# Fitting a helical minibinder to an IclR-type protein

The starting design is an 84-residue minibinder with four helices, and it meets its target through helices 2 and 3. That target is an HTH iclR-type domain-containing protein from Gammaproteobacteria, possibly just one domain of it.

Target sequence: MIEDDDTHRLQQALAALQAACPELDPSAVVVLLATREYRATGRDKGINTALLAQQLGFEHAMVYRAATELETRGYISSTPVGGASPALRLMPL

Starting design: SGISFDELLDGSREVVKRGKKKYPKNPWRQRAGDLLEDHIKRIKKKRLKSPIVLETARLIALLAFKGTPEDEEIEELFRRYAER

Backbone model:
Amino acid sequence: MIEDDDTHRLQQALAALQAACPELDPSAVVVLLATREYRATGRDKGINTALLAQQLGFEHAMVYRAATELETRGYISSTPVGGASPALRLMPL
Amino acid sequence: SGISFDELLDGSREVVKRGKKKYPKNPWRQRAGDLLEDHIKRIKKKRLKSPIVLETARLIALLAFKGTPEDEEIEELFRRYAER
Repeated sequence: MIEDDDTHRLQQALAALQAACPELDPSAVVVLLATREYRATGRDKGINTALLAQQLGFEHAMVYRAATELETRGYISSTPVGGASPALRLMPL
Repeated sequence: SGISFDELLDGSREVVKRGKKKYPKNPWRQRAGDLLEDHIKRIKKKRLKSPIVLETARLIALLAFKGTPEDEEIEELFRRYAER
């Protein structure tokens, strides 16, 4: 559950990302923030793009595209998730 | 005293539309505003009431309208929704 103090922290982190990464599309900034927040929860594995899309309320194709932009620019690394469905596991760099 | 889920989404969408017209020469705000409009439309269509989904909408609103009255208007709608 997100509290008001956590909301303020996330807003500050988002503003800092926007300032530091002016070349990123707004969708990529949001996906990057979420990828970093997921990893900060102490999980050994990164979040996959399908789960991230579900949790944030985005279409998977948009998240996949944003992740590709982030990896191309060096903000994350990705590995394919096994199976038939195209999904990526995202690790912040 | 508060507002409904549909009032939150409809009100926020109207603020976004007005904000995009008000700041037409800022490409970042235009792209973030488009993202927010699409996100609100999807939230309403699929009835996505998850706190994380709604917080994501608030974060996109910040990207689009930080430092403007429109940001404050959207935040106020979310506060009123939370008061239910």

On binder helix 2, W28, R31, A32 and L35 surround the target's P26, with R31 forming a salt bridge to D25. Farther along, H39 and R42 hydrogen-bond to the backbone of the target loop around G57. Binder helix 3 lays E55, L59, L62 and L63 along the target's first helix, while T56 and I60 meet the target's F58.

Every structure and binding outcome here is a prediction, with no measurement behind it. Each candidate carries binder substitutions and is compared with the working design, the best so far.

## The contact face of helices 2 and 3

What happens with H39N in helix 2 and V53S in helix 3?

Result: The candidate ranks far lower, with no reliable pose. H39 hydrogen-bonds to the backbone of target L56 and packs against F58, while V53 rests on L56 and G57. Both replacements are smaller and may leave this loop poorly covered.

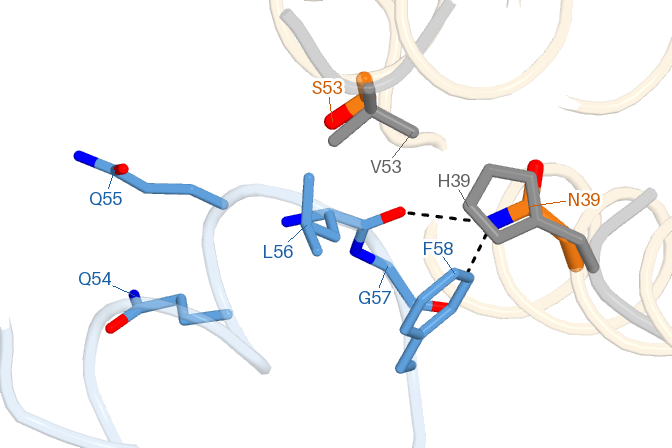
H39N and V53S beside target Q54 through F58, with old side chains in gray, new ones in orange and target residues in blue. Dashes in these pictures mark polar contacts in a single prediction; only those that persist from model to model count as bonds in the text.

How about L48Q, in a loop, with V53T?

Result: Predicted affinity is much lower, and the model cannot place the binder with confidence. L48 only grazes target G57. Threonine keeps valine's shape but adds a hydroxyl, so both setbacks could reflect a dislike of polarity at 53, though neither isolates it.

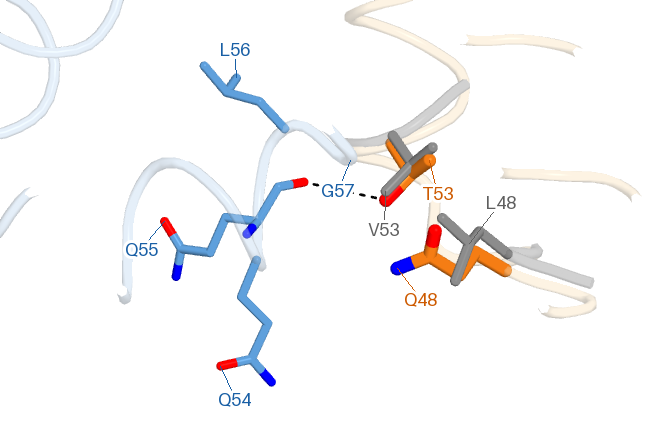
V53T and L48Q near target Q54, Q55, L56 and G57.

What do L35H and L63I do, one on each contact helix?

Result: The predicted effect is strongly negative, leaving no trustworthy pose. The leucines pack on target P26, with L35 also reaching S27 and L63 reaching L14 and Q18. Histidine adds polarity and isoleucine branches close to the backbone; either could spoil that fit.

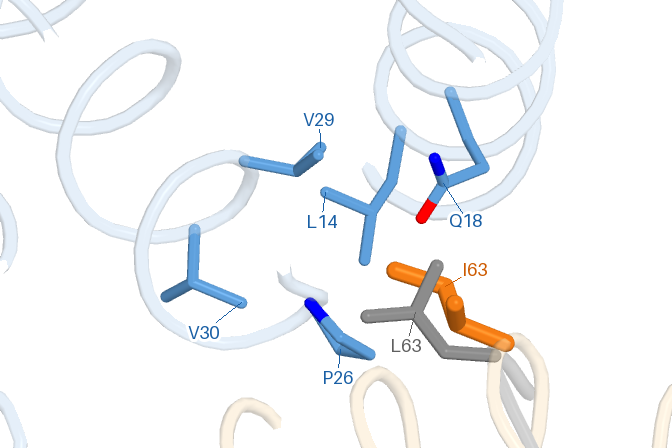
L63I among target L14, Q18, P26, V29 and V30.

Where does pairing A32F with E55I lead?

Result: By the model, this candidate is far less likely to bind, and its placement is uncertain. A32 sits against target P26, where a phenyl ring may not fit. Isoleucine also cannot make E55's hydrogen bond to target T7. The starting design remains the working design.

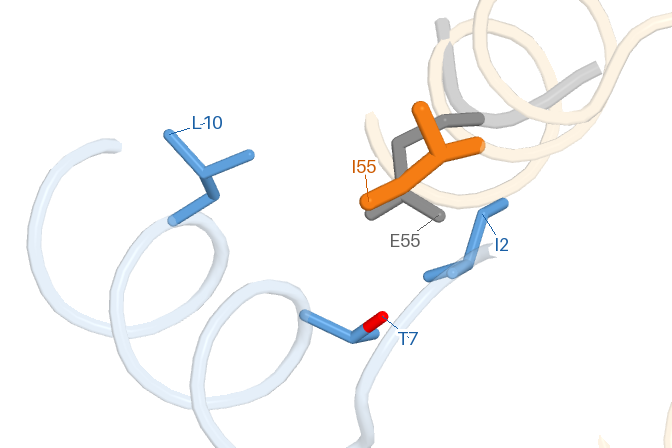
E55I facing target I2, T7 and L10.

## The outer helices and the interface edge

What comes of V15A in binder helix 1 and L77Y in helix 4?

Result: Predicted affinity is higher, and both substitutions enter the working design. Neither position touches the target steadily before or after, so contacts do not explain the gain. An effect on the binder's own fold is possible.

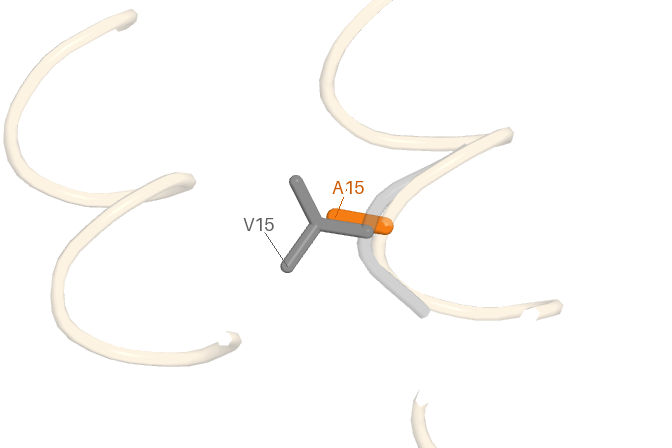
V15A, with no target residue close enough to draw.

And I52M in helix 3 with K66R in the following loop?

Result: The candidate ranks higher, so both are carried forward. I52 only brushes target Q55 and L56, whereas M52 packs on Q55. R66 rests against target A15, which lysine hardly reached, and binder L35 picks up target M62. Longer reach may help at these edges, though the credit cannot be divided.

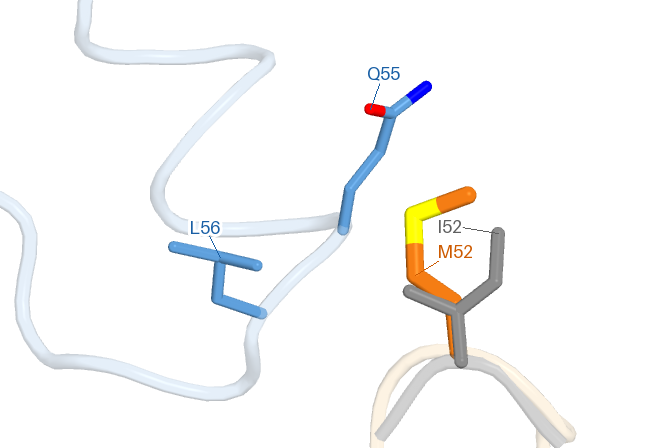
I52M beside target Q55 and L56.

## Around P26 and the target's first helix

How does L35K fare alongside E55H?

Result: It ranks much lower, without a dependable pose. L35 lies against target P26, S27 and M62, a largely nonpolar spot where burying lysine's charge is probably costly. Histidine may also fit less well than E55 against target I2 and T7.

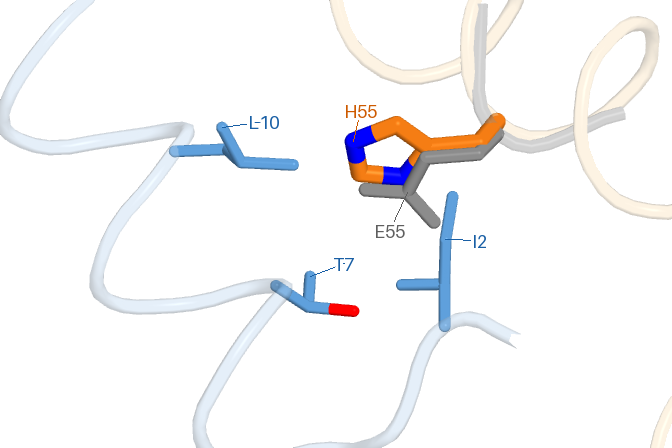
E55H near target I2, T7 and L10.

What if W28T is combined with M52Q?

Result: Predicted affinity is about the same, and the working design stays. W28 covers target Q18, D25 and P26, while threonine only skims Q18 and P26. Q52 still packs on target Q55. Binder V53 loses its packing on L56 but gains a backbone hydrogen bond with Q55, which may compensate. A large ring at 28 appears dispensable here.

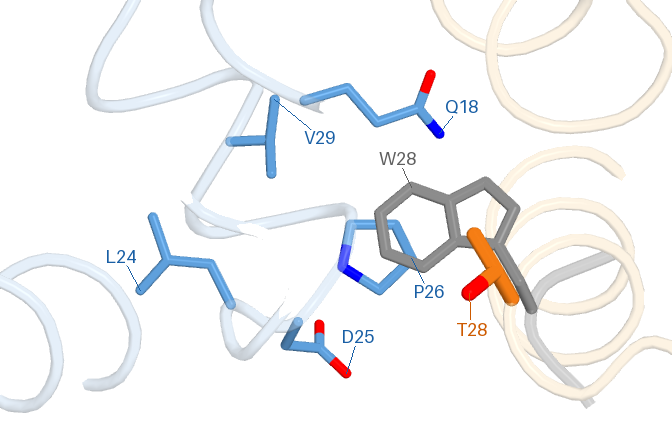
W28T beside target Q18, L24, D25, P26 and V29.

What does M52Q do when paired with R66H?

Result: The predicted effect is sharply negative, and no convincing pose emerges. Since Q52 was tolerated in the previous candidate, suspicion falls on H66, which may be too short to rest on target A15 as arginine does.

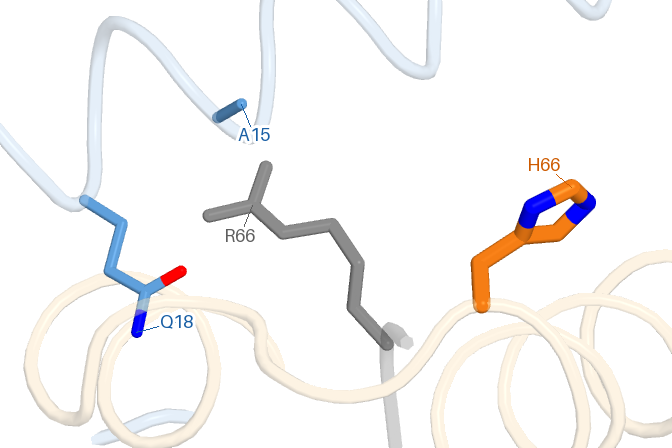
R66H near target A15 and Q18, with the variant laid onto the earlier design's pose.

What follows from L48K in the loop and L59P in helix 3?

Result: The model finds binding far less likely and settles on no clear pose. L59 packs on target L10, Q11 and L14. Proline removes much of that nonpolar surface and tends to break helices, making it a likelier cause than the change at 48, which scarcely meets the target.

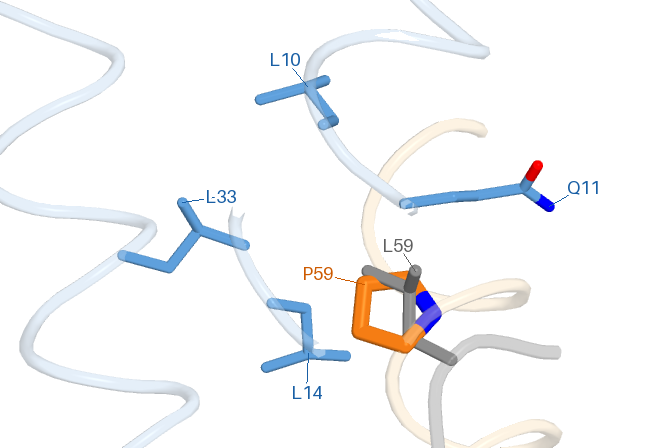
L59P facing target L10, Q11, L14 and L33.

How do W28H and A32M play out, a turn apart on helix 2?

Result: Predicted affinity falls a long way. H28 hydrogen-bonds to target Q18, and binder R31 gains a bond to the L24 backbone, but both position 28 and binder L63 lose their packing on P26. Binder V53 also leaves target L56. M32 still touches P26, and its bulk may push the neighbors away.

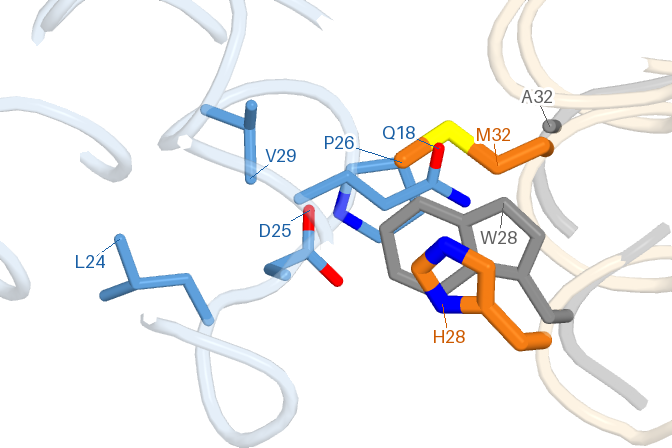
W28H near target Q18, L24, D25, P26 and V29.

What about W28Y together with E55M?

Result: This candidate ranks higher and becomes the working design. Y28 keeps target Q18 and P26 while giving up D25. M55 keeps I2 and T7 and adds L10, plausibly because a flexible, nonpolar chain suits that patch. Binder L62 now packs on target L14, and binder E75 hydrogen-bonds to Q11.

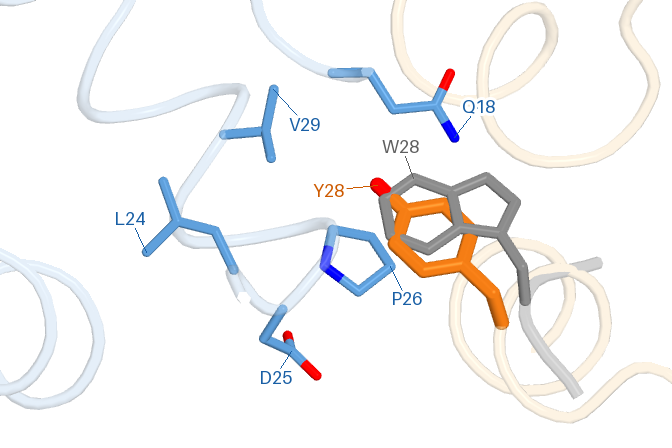
W28Y beside target Q18, L24, D25, P26 and V29.

What is the effect of L35I with L63R?

Result: Predicted affinity is far lower. L35 by now touches target P26, S27, F58 and M62, but isoleucine keeps only P26 and F58. R63 holds L14 and Q18 yet loses P26, and the new contacts from binder L62 and E75 disappear. Leucine's shape seems to fill this region better.

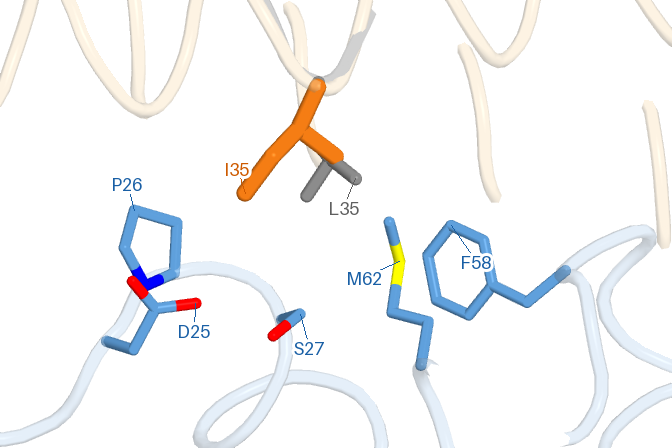
L35I among target D25, P26, S27, F58 and M62.

How does the reversal Y28W do with L35F?

Result: It ranks lower. W28 regains target D25, F35 adds V30 to leucine's contacts, and binder M52 reaches target L56. However, binder H39 loses its backbone hydrogen bond, T56 leaves target L56, and L62 leaves L14. The larger side chains may gain local contact by shifting the rest of the binder.

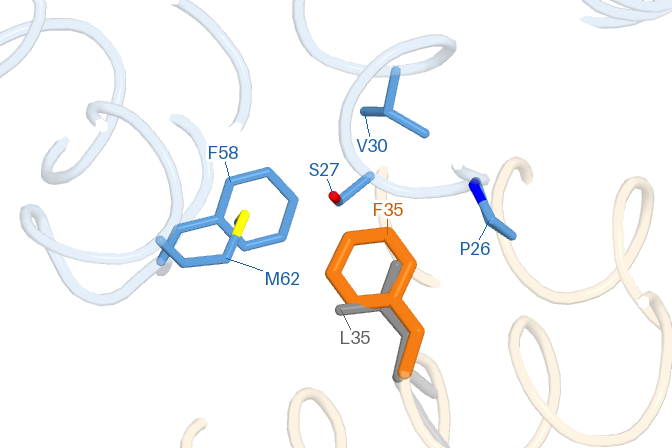
L35F among target P26, S27, V30, F58 and M62.

## Surface positions and polar contacts

What happens with binder N26D in a loop and P69E in helix 4?

Result: The predicted effect is neutral, and neither is kept. These positions make no lasting target contact in either form, which may be why the added negative charge matters so little.

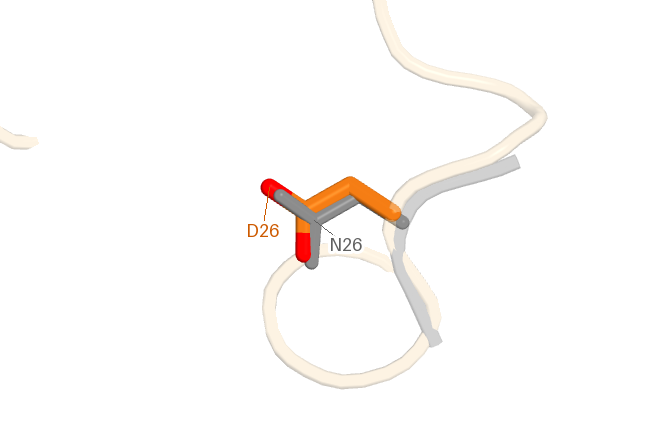
N26D, with no target residue within drawing range.

And A32K with R42L, both on helix 2?

Result: The candidate is much less likely to bind, by the model, and has no credible pose. Lysine puts length and charge where alanine meets target P26. Leucine cannot make R42's salt bridge to target E59 or its hydrogen bond to the G57 backbone. Either could contribute.

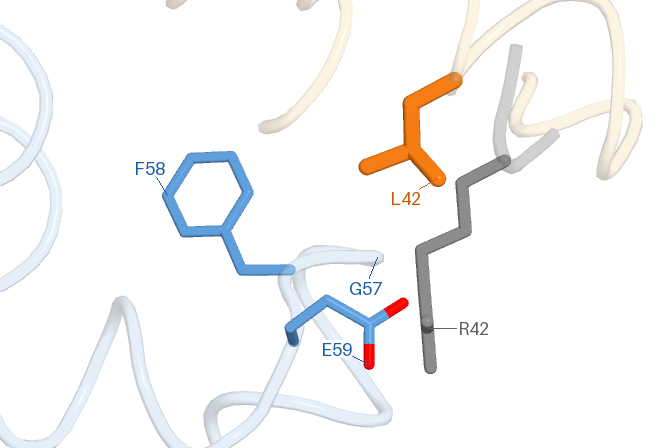
R42L facing target G57, F58 and E59.

Where do the binder reversal A15V and R31K land?

Result: The ranking hardly moves, so the working design stands. K31 preserves the salt bridge to target D25 and the packing on P26, suggesting that either positive side chain serves. Position 15 stays clear of the target, and its tolerated reversal hints that L77Y mattered more in the earlier gain.

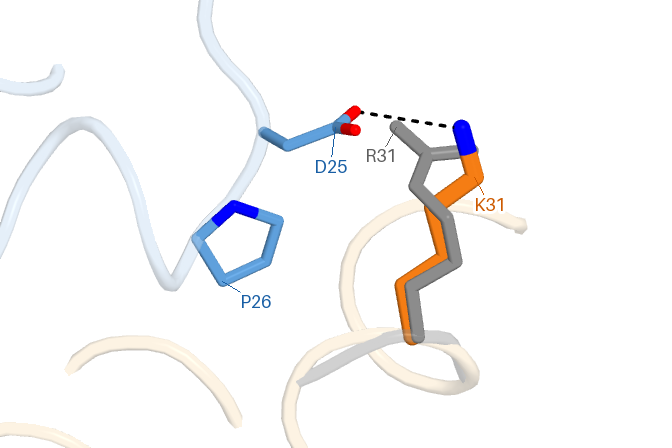
R31K beside target D25 and P26.

What do Y28F and R42M bring?

Result: Predicted affinity is essentially unchanged, and neither is adopted. F28 packs on target Q18 and P26 as tyrosine does. M42 gives up arginine's salt bridge and hydrogen bond but still lies along target G57, F58 and E59, while binder L62 loses L14. Long-chain packing may therefore suffice at 42, which points toward K32, or leucine's shorter reach, in the A32K and R42L setback.

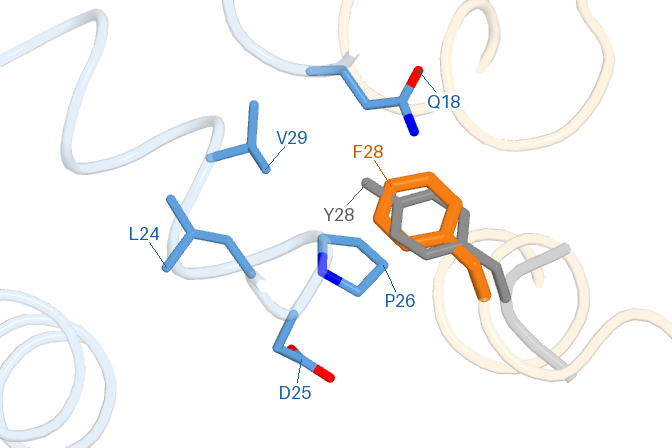
Y28F near target Q18, L24, D25, P26 and V29.

What comes of H39K paired with R66Y?

Result: The candidate ranks far lower, and its position on the target is unresolved. Lysine lacks the ring with which H39 both bonds to the target's L56 backbone and packs on G57 and F58. R66 now only grazes target A15, so contacts say little about tyrosine's role, although both ring replacements at 66 accompany steep drops.

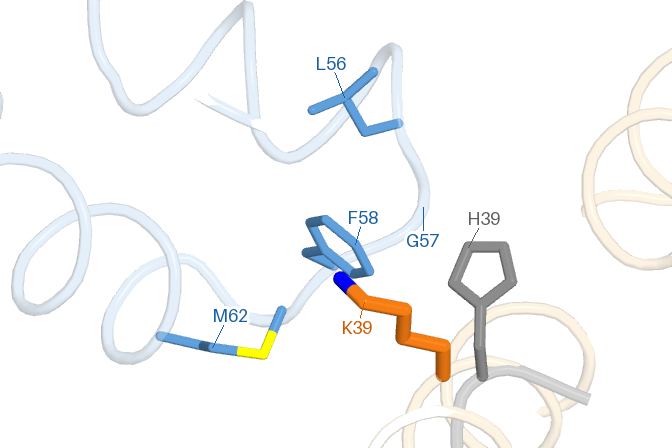
H39K near target L56, G57, F58 and M62, with the variant laid onto the earlier design's pose.

## The whole interface

The best design overall is the one formed by adding W28Y and E55M to V15A, L77Y, I52M and K66R. It ranks far higher than the start, and its predicted interface is confident.

Final design: SGISFDELLDGSREAVKRGKKKYPKNPYRQRAGDLLEDHIKRIKKKRLKSPMVLMTARLIALLAFRGTPEDEEIEEYFRRYAER

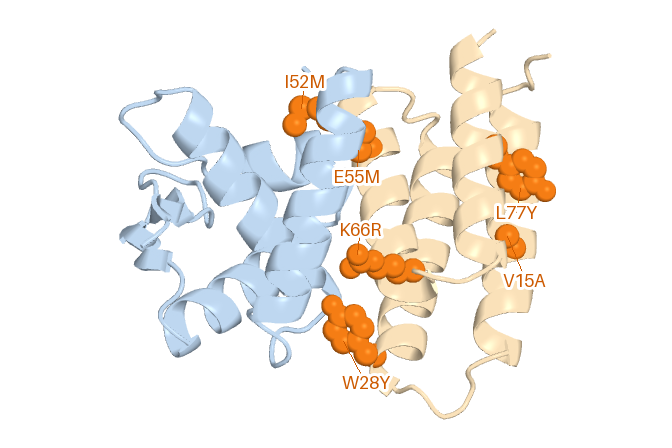
The final complex, with the target in pale blue, the binder in pale orange and side chains that differ from the start as orange spheres.

Because substitutions came in pairs, preferences at single positions are inferences. Around the target's P26, the predictions favor a small binder residue at 32, leucines at 35 and 63, and a positive charge at 31 to meet D25. Tyrosine or phenylalanine suits 28, though that position has some latitude.

Along the target's first helix, they favor nonpolar packing from binder M55, L59 and L62, with E75 bonding to Q11 and arginine retained at 66. Against the target's Q55 to E59 stretch, they favor binder H39 and V53, supported by T56 and I60, and long side chains at 42 and 52 that need not be charged.

The changes to avoid are those accompanying predicted losses: bulk at 32, charge or altered shape at 35 and 63, polar replacements at 53, rings at 66, loss of H39 and proline within helix 3. An extra hydrogen bond or local contact does not appear to pay when it costs the fit elsewhere.